Biochemist: Our target is a DUF1573 domain-containing protein from Bacteroidales, with a site made of strands and neighboring loops.

The target sequence: MKHLMLLLSVFFISIATCGAKKQDNNGTPDILFEEVSHDFGRIPEKGGNVTHDFYFTNTGTAPLVIVTVSASCGCTTPKFTEKPIAPGKREKISITYSPNQRPGEFSKNAYVRTNIKGPNKKITLKIKGFVVPANK

The starting binder, a nanobody: QLQLVESGGGLVQPGGSLRLSCEASGFTFSISLMAWYRQAPGKQRELVAFITSDGRTNYADSVKGRFTISRDNAKNTVYLQMNSLRPEDTAIYYCAKSGPDPDGPYTFYWGKGTPVTVSS

Co-folded model of the target and the binder:
């Protein structure tokens, strides 16, 4: 009885440790964008900012997190949620471009980093267009 | 070369049904995620459903309970069964393939689409 109870106690501790502390083996996040490039076409220099929403879906089995969205130009402002996105949920990254005092053609990148593990690639979102110079 | 060919679209009464098919070639279909998207006039393209290589499915809230995505790996074909159709389901429906591109961005490969019109 005492030796069997000690064995059950050790076994219970082992089971509780394994069962109570499940590691992150519940799946992997994944991401798929509906588009990764947008052409604003011709926009007026004095017409105000323009915004495009890049929609994506978490096609994985675990919560997806957008960690950062980096733009190389102050003319380009990303907006995104920092909250986890559930499997199967559709969400967006908004990219806003400021055409004021920037006449002519533009092509700008925003780089998306996520919590997807392994050899993931940097996801590049691109906006382009032509800023029509203001006349008088 | 990679091709996605949609079929099965048409004109249907509200409450009716259509079955869309997408025949795929030029890639390993059995390991690819397949999706249906739609684009209504004047709207952005939206996800309708996807199915993973291992058969997991996901649906837009607007179509849950009415639409069913399925795949037949032996025929390299993905299907969309559309029941209880509504006028707001009117759109061009696109078959799409996804998967990592080792040299490029994550994006969909799109078919030409098949039009669906639901009119009273």

How do they meet?

Structural biologist: The structures, like every change in binding, come from prediction rather than measurement. Numbering runs sequentially along each chain, without an antibody scheme. Binder L33 in CDR1 touches target T59, framework Y37 meets target E34, and F50 in CDR2 covers target T57 and T59. In CDR3, Y106 rests on target I123, and F108 on target L32, F33 and E34.

Biochemist: Each trial is compared with the best design so far, the parent sequence. What does P100Y in CDR3 do?

Structural biologist: The modelled interaction gets stronger, and the substitution is kept. Proline has no steady contact, whereas tyrosine reaches target I116, K121 and I123 and hydrogen-bonds to the K121 backbone. Binder Y106 also gains contacts with target F33 and V36, although binder F108 leaves target L32.

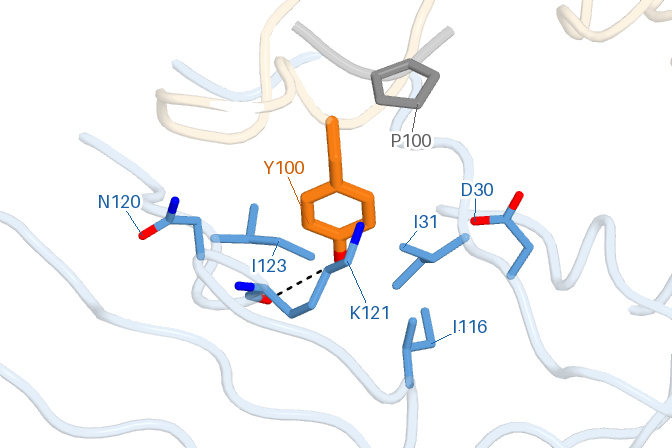
P100Y with target residues including I116, K121 and I123, showing the old side chain in gray, the new in orange and the target in blue. Dashes in these pictures mark polar contacts in a single prediction; the text goes by what most predictions agree on, which may be fewer bonds.

Biochemist: And G104D, in the same loop?

Structural biologist: It is far less likely to bind, by the model, so glycine stays. Glycine only grazes target N120, and the variant cannot be placed reliably, so contacts leave the loss unexplained.

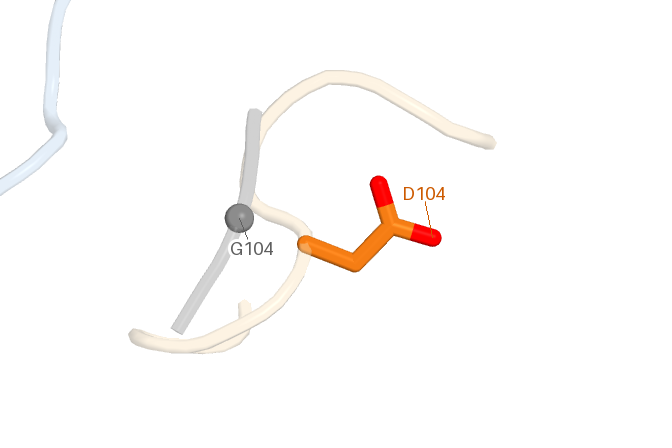
G104D laid onto the parent's pose, with no target residue close enough to draw.

Biochemist: What about F108L, further along CDR3?

Structural biologist: The modelled interaction is about unchanged, and F108 remains. Leucine keeps the contacts with target E35 and V36 but loses F33 and E34, suggesting the ring's extra packing adds little here.

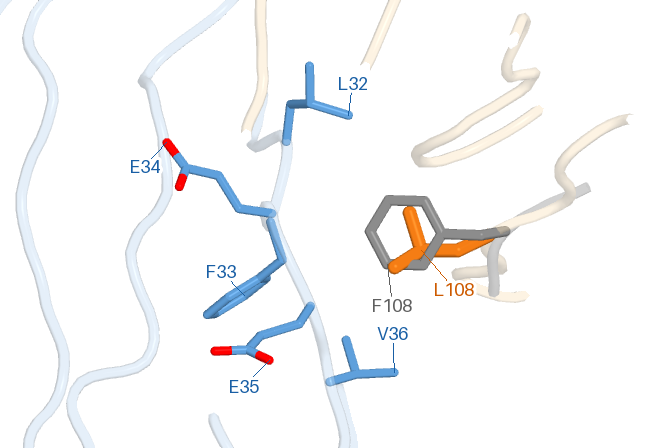
F108L beside target L32 through V36.

Biochemist: How does Y106M fare?

Structural biologist: The modelled interaction gets much weaker, so tyrosine is retained. It lies against target I31, F33, V36 and I123 and hydrogen-bonds to the F33 backbone. Methionine lacks both ring and hydroxyl, which may be why no dependable pose emerges.

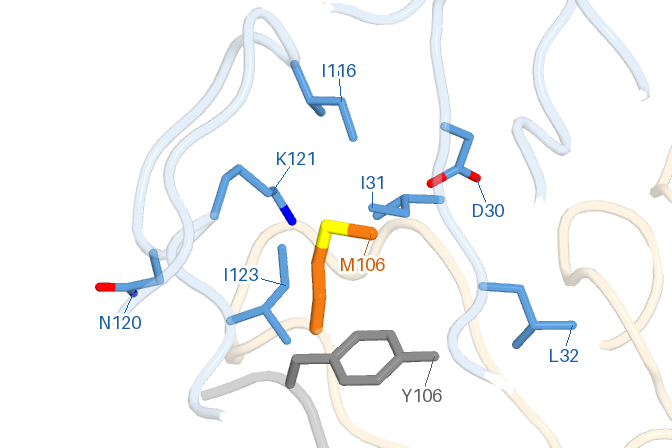
Y106M with target residues including I31, L32 and I123.

Biochemist: What happens with G104S?

Structural biologist: By the model, binding is far less likely, and the substitution is dropped. Glycine's faint touch on target N120 gives way to an uncertain placement. This parent's loop may need glycine's flexibility.

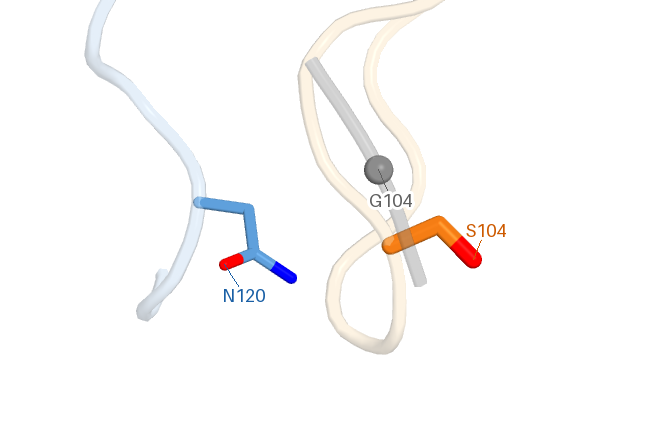
G104S near target N120.

Biochemist: And F50M, in CDR2?

Structural biologist: The modelled interaction becomes far weaker, so F50 stays. Its ring spans target L32, T57 and T59, while the methionine variant has no convincing pose. A flat ring plausibly covers those methyl-bearing side chains better than a flexible chain does.

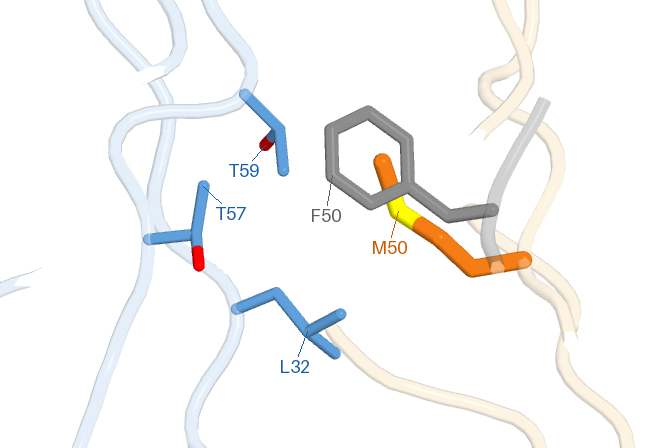
F50M with target L32, T57 and T59.

Biochemist: What does the F108H trial show?

Structural biologist: This design is far more likely to bind, by the model, and becomes the parent sequence. Of phenylalanine's packing along target F33 to V36, histidine keeps only V36, but its polar ring hydrogen-bonds to the F33 backbone. Binder Y37 moves its hydrogen bond from that backbone to target E34's. Better pairing with exposed backbone may explain the gain.

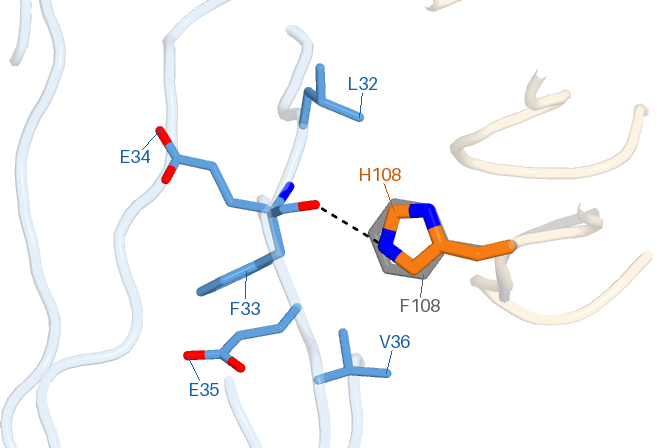
F108H alongside target L32 through V36.

Biochemist: What about P105E, in CDR3?

Structural biologist: It strengthens the modelled interaction and is carried forward. Proline has no lasting contact, while glutamate lies against target K122 and hydrogen-bonds to target T124's side chain and backbone. Binder G104 and Y106 gain backbone-to-backbone hydrogen bonds with target K122, so removing proline may let the loop pair like a strand. In exchange, binder Y100 loses target I31 and I116 and its hydrogen bond to K121.

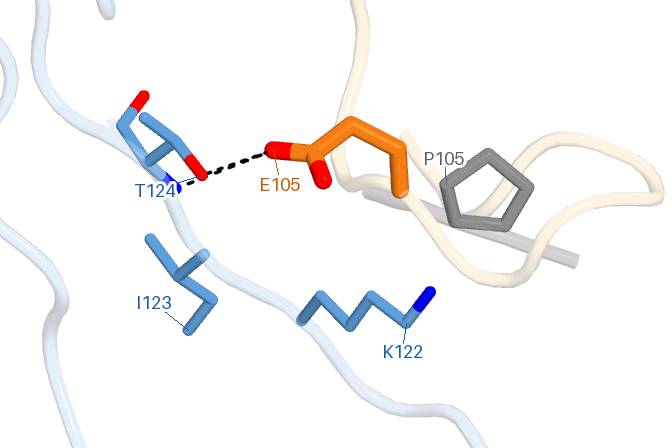
P105E with target K122, I123 and T124.

Biochemist: And Y106I?

Structural biologist: Binding is less likely, by the model, so Y106 remains. Isoleucine preserves the backbone pairing with target K122 and contact with I123, but loses target F33 and V36, including the F33 hydrogen bond. It seems too short to bridge both strands.

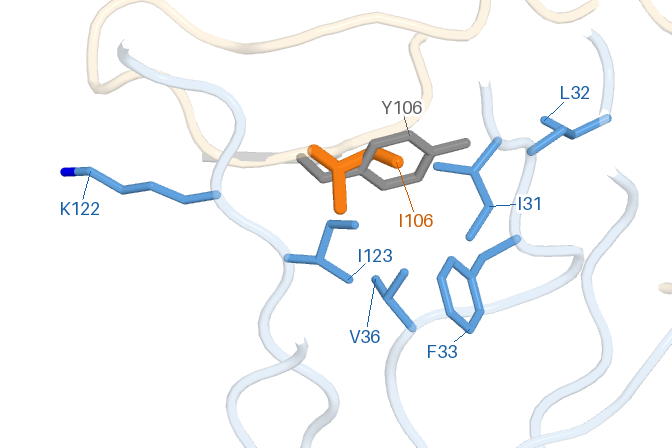
Y106I with target residues including F33, V36, K122 and I123.

Biochemist: How does G104M compare?

Structural biologist: The modelled interaction holds about level, and glycine stays. Methionine keeps the backbone bond to target K122 and adds contacts with N120 and K121. So glycine is not always required. Both the side chain and the parent differ from the aspartate and serine trials, and either could explain the tolerance.

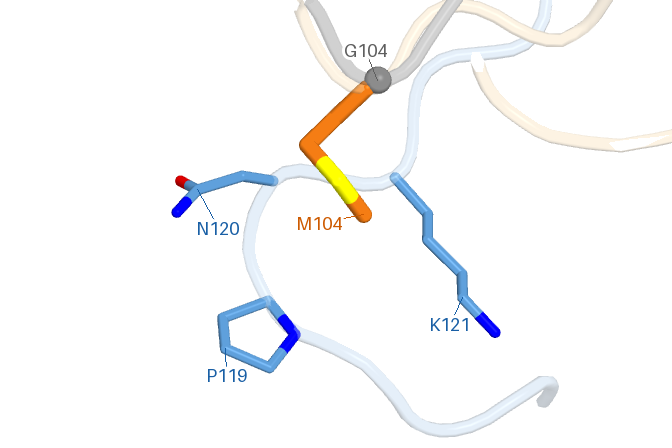
G104M beside target P119, N120 and K121.

Biochemist: What comes of N58Y, in CDR2?

Structural biologist: It is about as likely to bind, by the model, and is not adopted. Asparagine skims target T57 and G88. Tyrosine leans on target R90, but binder L47 loses target L32, perhaps an even trade.

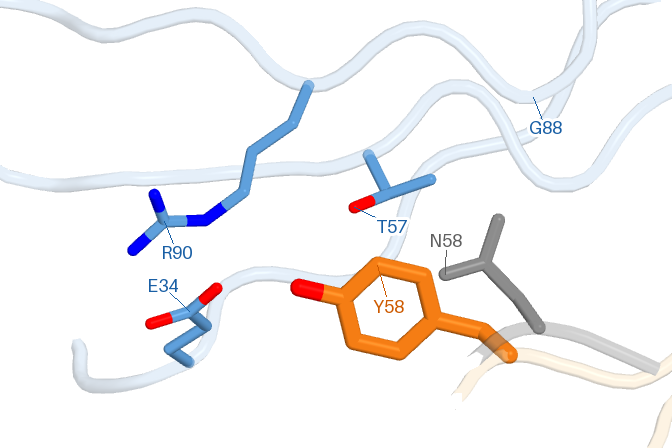
N58Y with target E34, T57, G88 and R90.

Biochemist: And S98P, early in CDR3?

Structural biologist: The modelled interaction gets stronger, so proline joins the parent sequence. Serine only brushes target L32, whereas proline settles against it, though binder L47 loses that contact. The compact nonpolar ring probably suits leucine and may steady the loop.

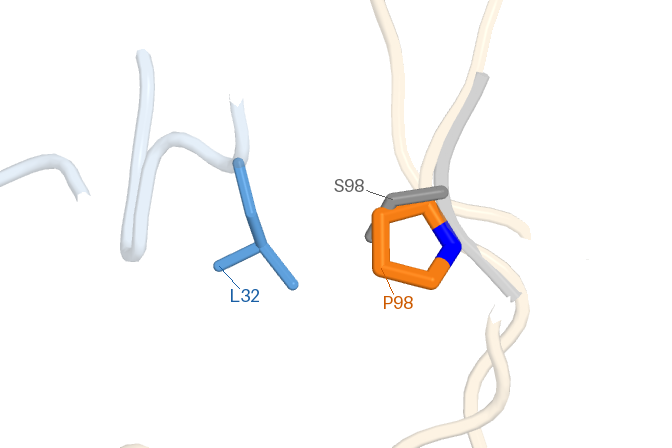
S98P next to target L32.

Biochemist: What does H108L do?

Structural biologist: The modelled interaction changes little, and histidine is retained. Leucine loses the hydrogen bond to target F33 and hardly reaches L32 through E34. Binder Y37 switches back to the target F33 backbone, and binder L47 regains target L32, possibly compensating. Histidine's earlier advantage may therefore depend on the surrounding sequence.

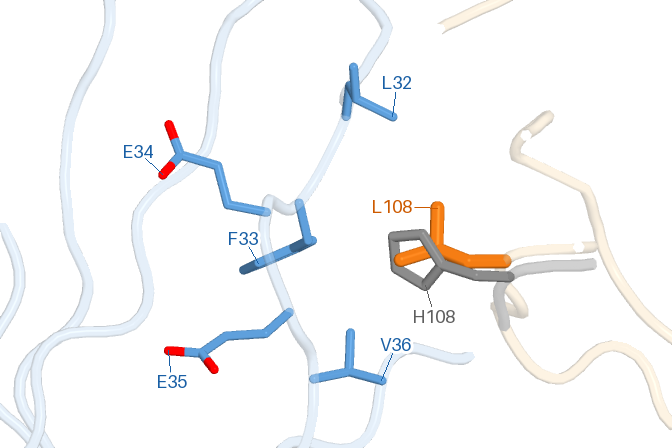
H108L beside target L32 through V36.

Biochemist: How about P98M?

Structural biologist: By the model, it is much less likely to bind, so proline stays. Both residues contact target L32, so contacts do not explain the drop. Proline's backbone constraint may be what matters.

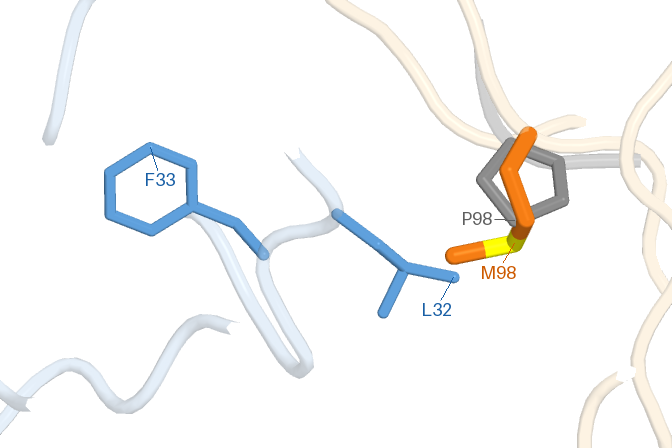
P98M with target L32 and F33.

Biochemist: And P98W?

Structural biologist: The modelled interaction weakens sharply, and the parent sequence stands. Proline's fit against target L32 gives way to a complex with no trustworthy arrangement. Tryptophan may be too bulky, besides freeing the backbone.

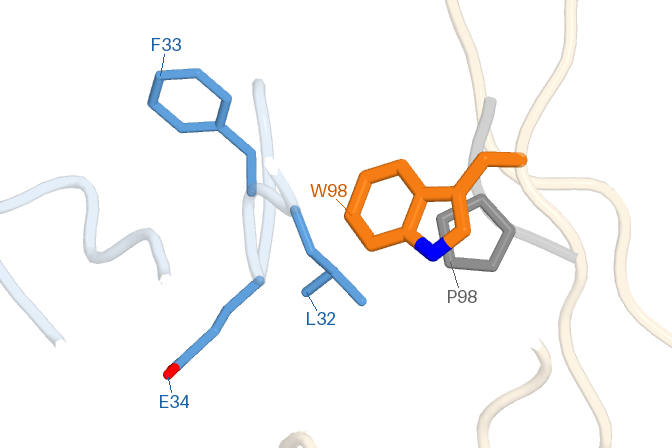
P98W laid onto the parent's pose, with target L32, F33 and E34.

Biochemist: What about D103E, in CDR3?

Structural biologist: Binding is about equally likely, by the model, and aspartate remains. Its backbone hydrogen-bonds to target K122, while glutamate only grazes target N120 and K122. That bond appears to contribute little.

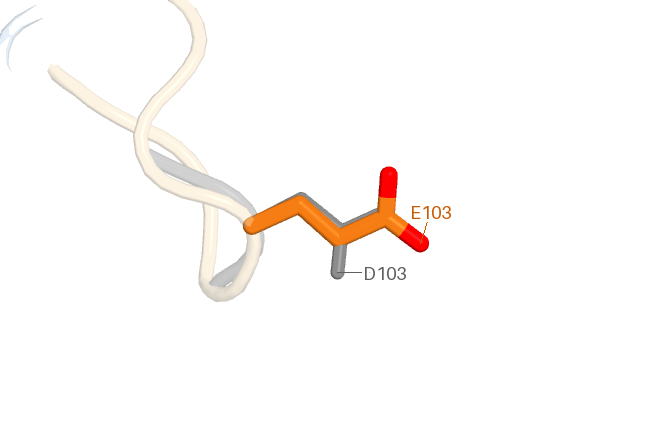
D103E, with no target residue near enough to draw.

Biochemist: How does P98G fare?

Structural biologist: The modelled interaction gets weaker, so proline is kept. Glycine scarcely reaches target L32. Binder Y37 and H108 gain contacts with target F33, and binder L47 with target L32, but these apparently cannot replace proline's packing and rigidity.

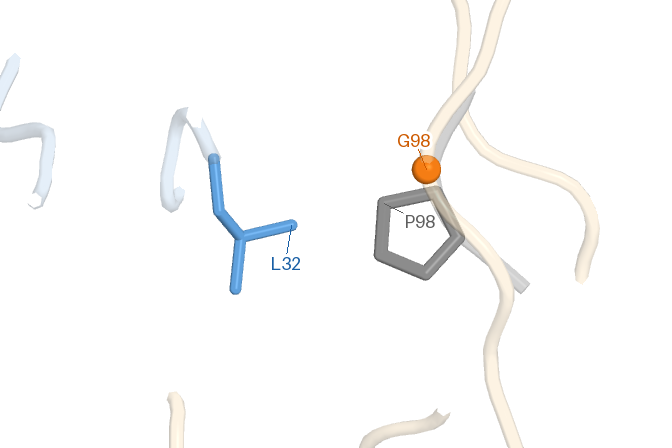
P98G next to target L32.

Biochemist: Which design ranks highest overall?

Structural biologist: The one carrying S98P+P100Y+P105E+F108H. By the model, it is far more likely to bind than the start, and its interface is confidently predicted.

Its sequence: QLQLVESGGGLVQPGGSLRLSCEASGFTFSISLMAWYRQAPGKQRELVAFITSDGRTNYADSVKGRFTISRDNAKNTVYLQMNSLRPEDTAIYYCAKPGYDPDGEYTHYWGKGTPVTVSS

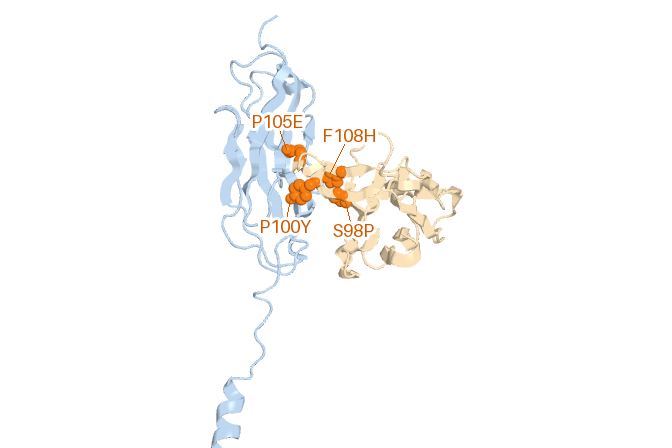
The whole final complex, with the target pale blue, the binder pale orange and side chains that differ from the start as orange spheres.

Biochemist: What does this target want from a binder?

Structural biologist: The predictions favor a CDR3 that hydrogen-bonds to exposed target backbone at F33, K122 and T124. That means tyrosine at binder position 106 to bridge the strands, glutamate at 105 toward target T124, tyrosine at 100 against target K121, and proline at 98 against target L32. Histidine suits binder position 108, although leucine does about as well in the final sequence. Outside that loop, they favor aromatic F50 over target L32, T57 and T59, with binder Y37 meeting target E34.

Extra packing from binder positions 58 and 104 brings no clear predicted gain. The predictions disfavor methionine at 50, methionine or isoleucine at 106, and methionine, tryptophan or glycine at 98. They also count against aspartate or serine at 104, at least while proline follows it.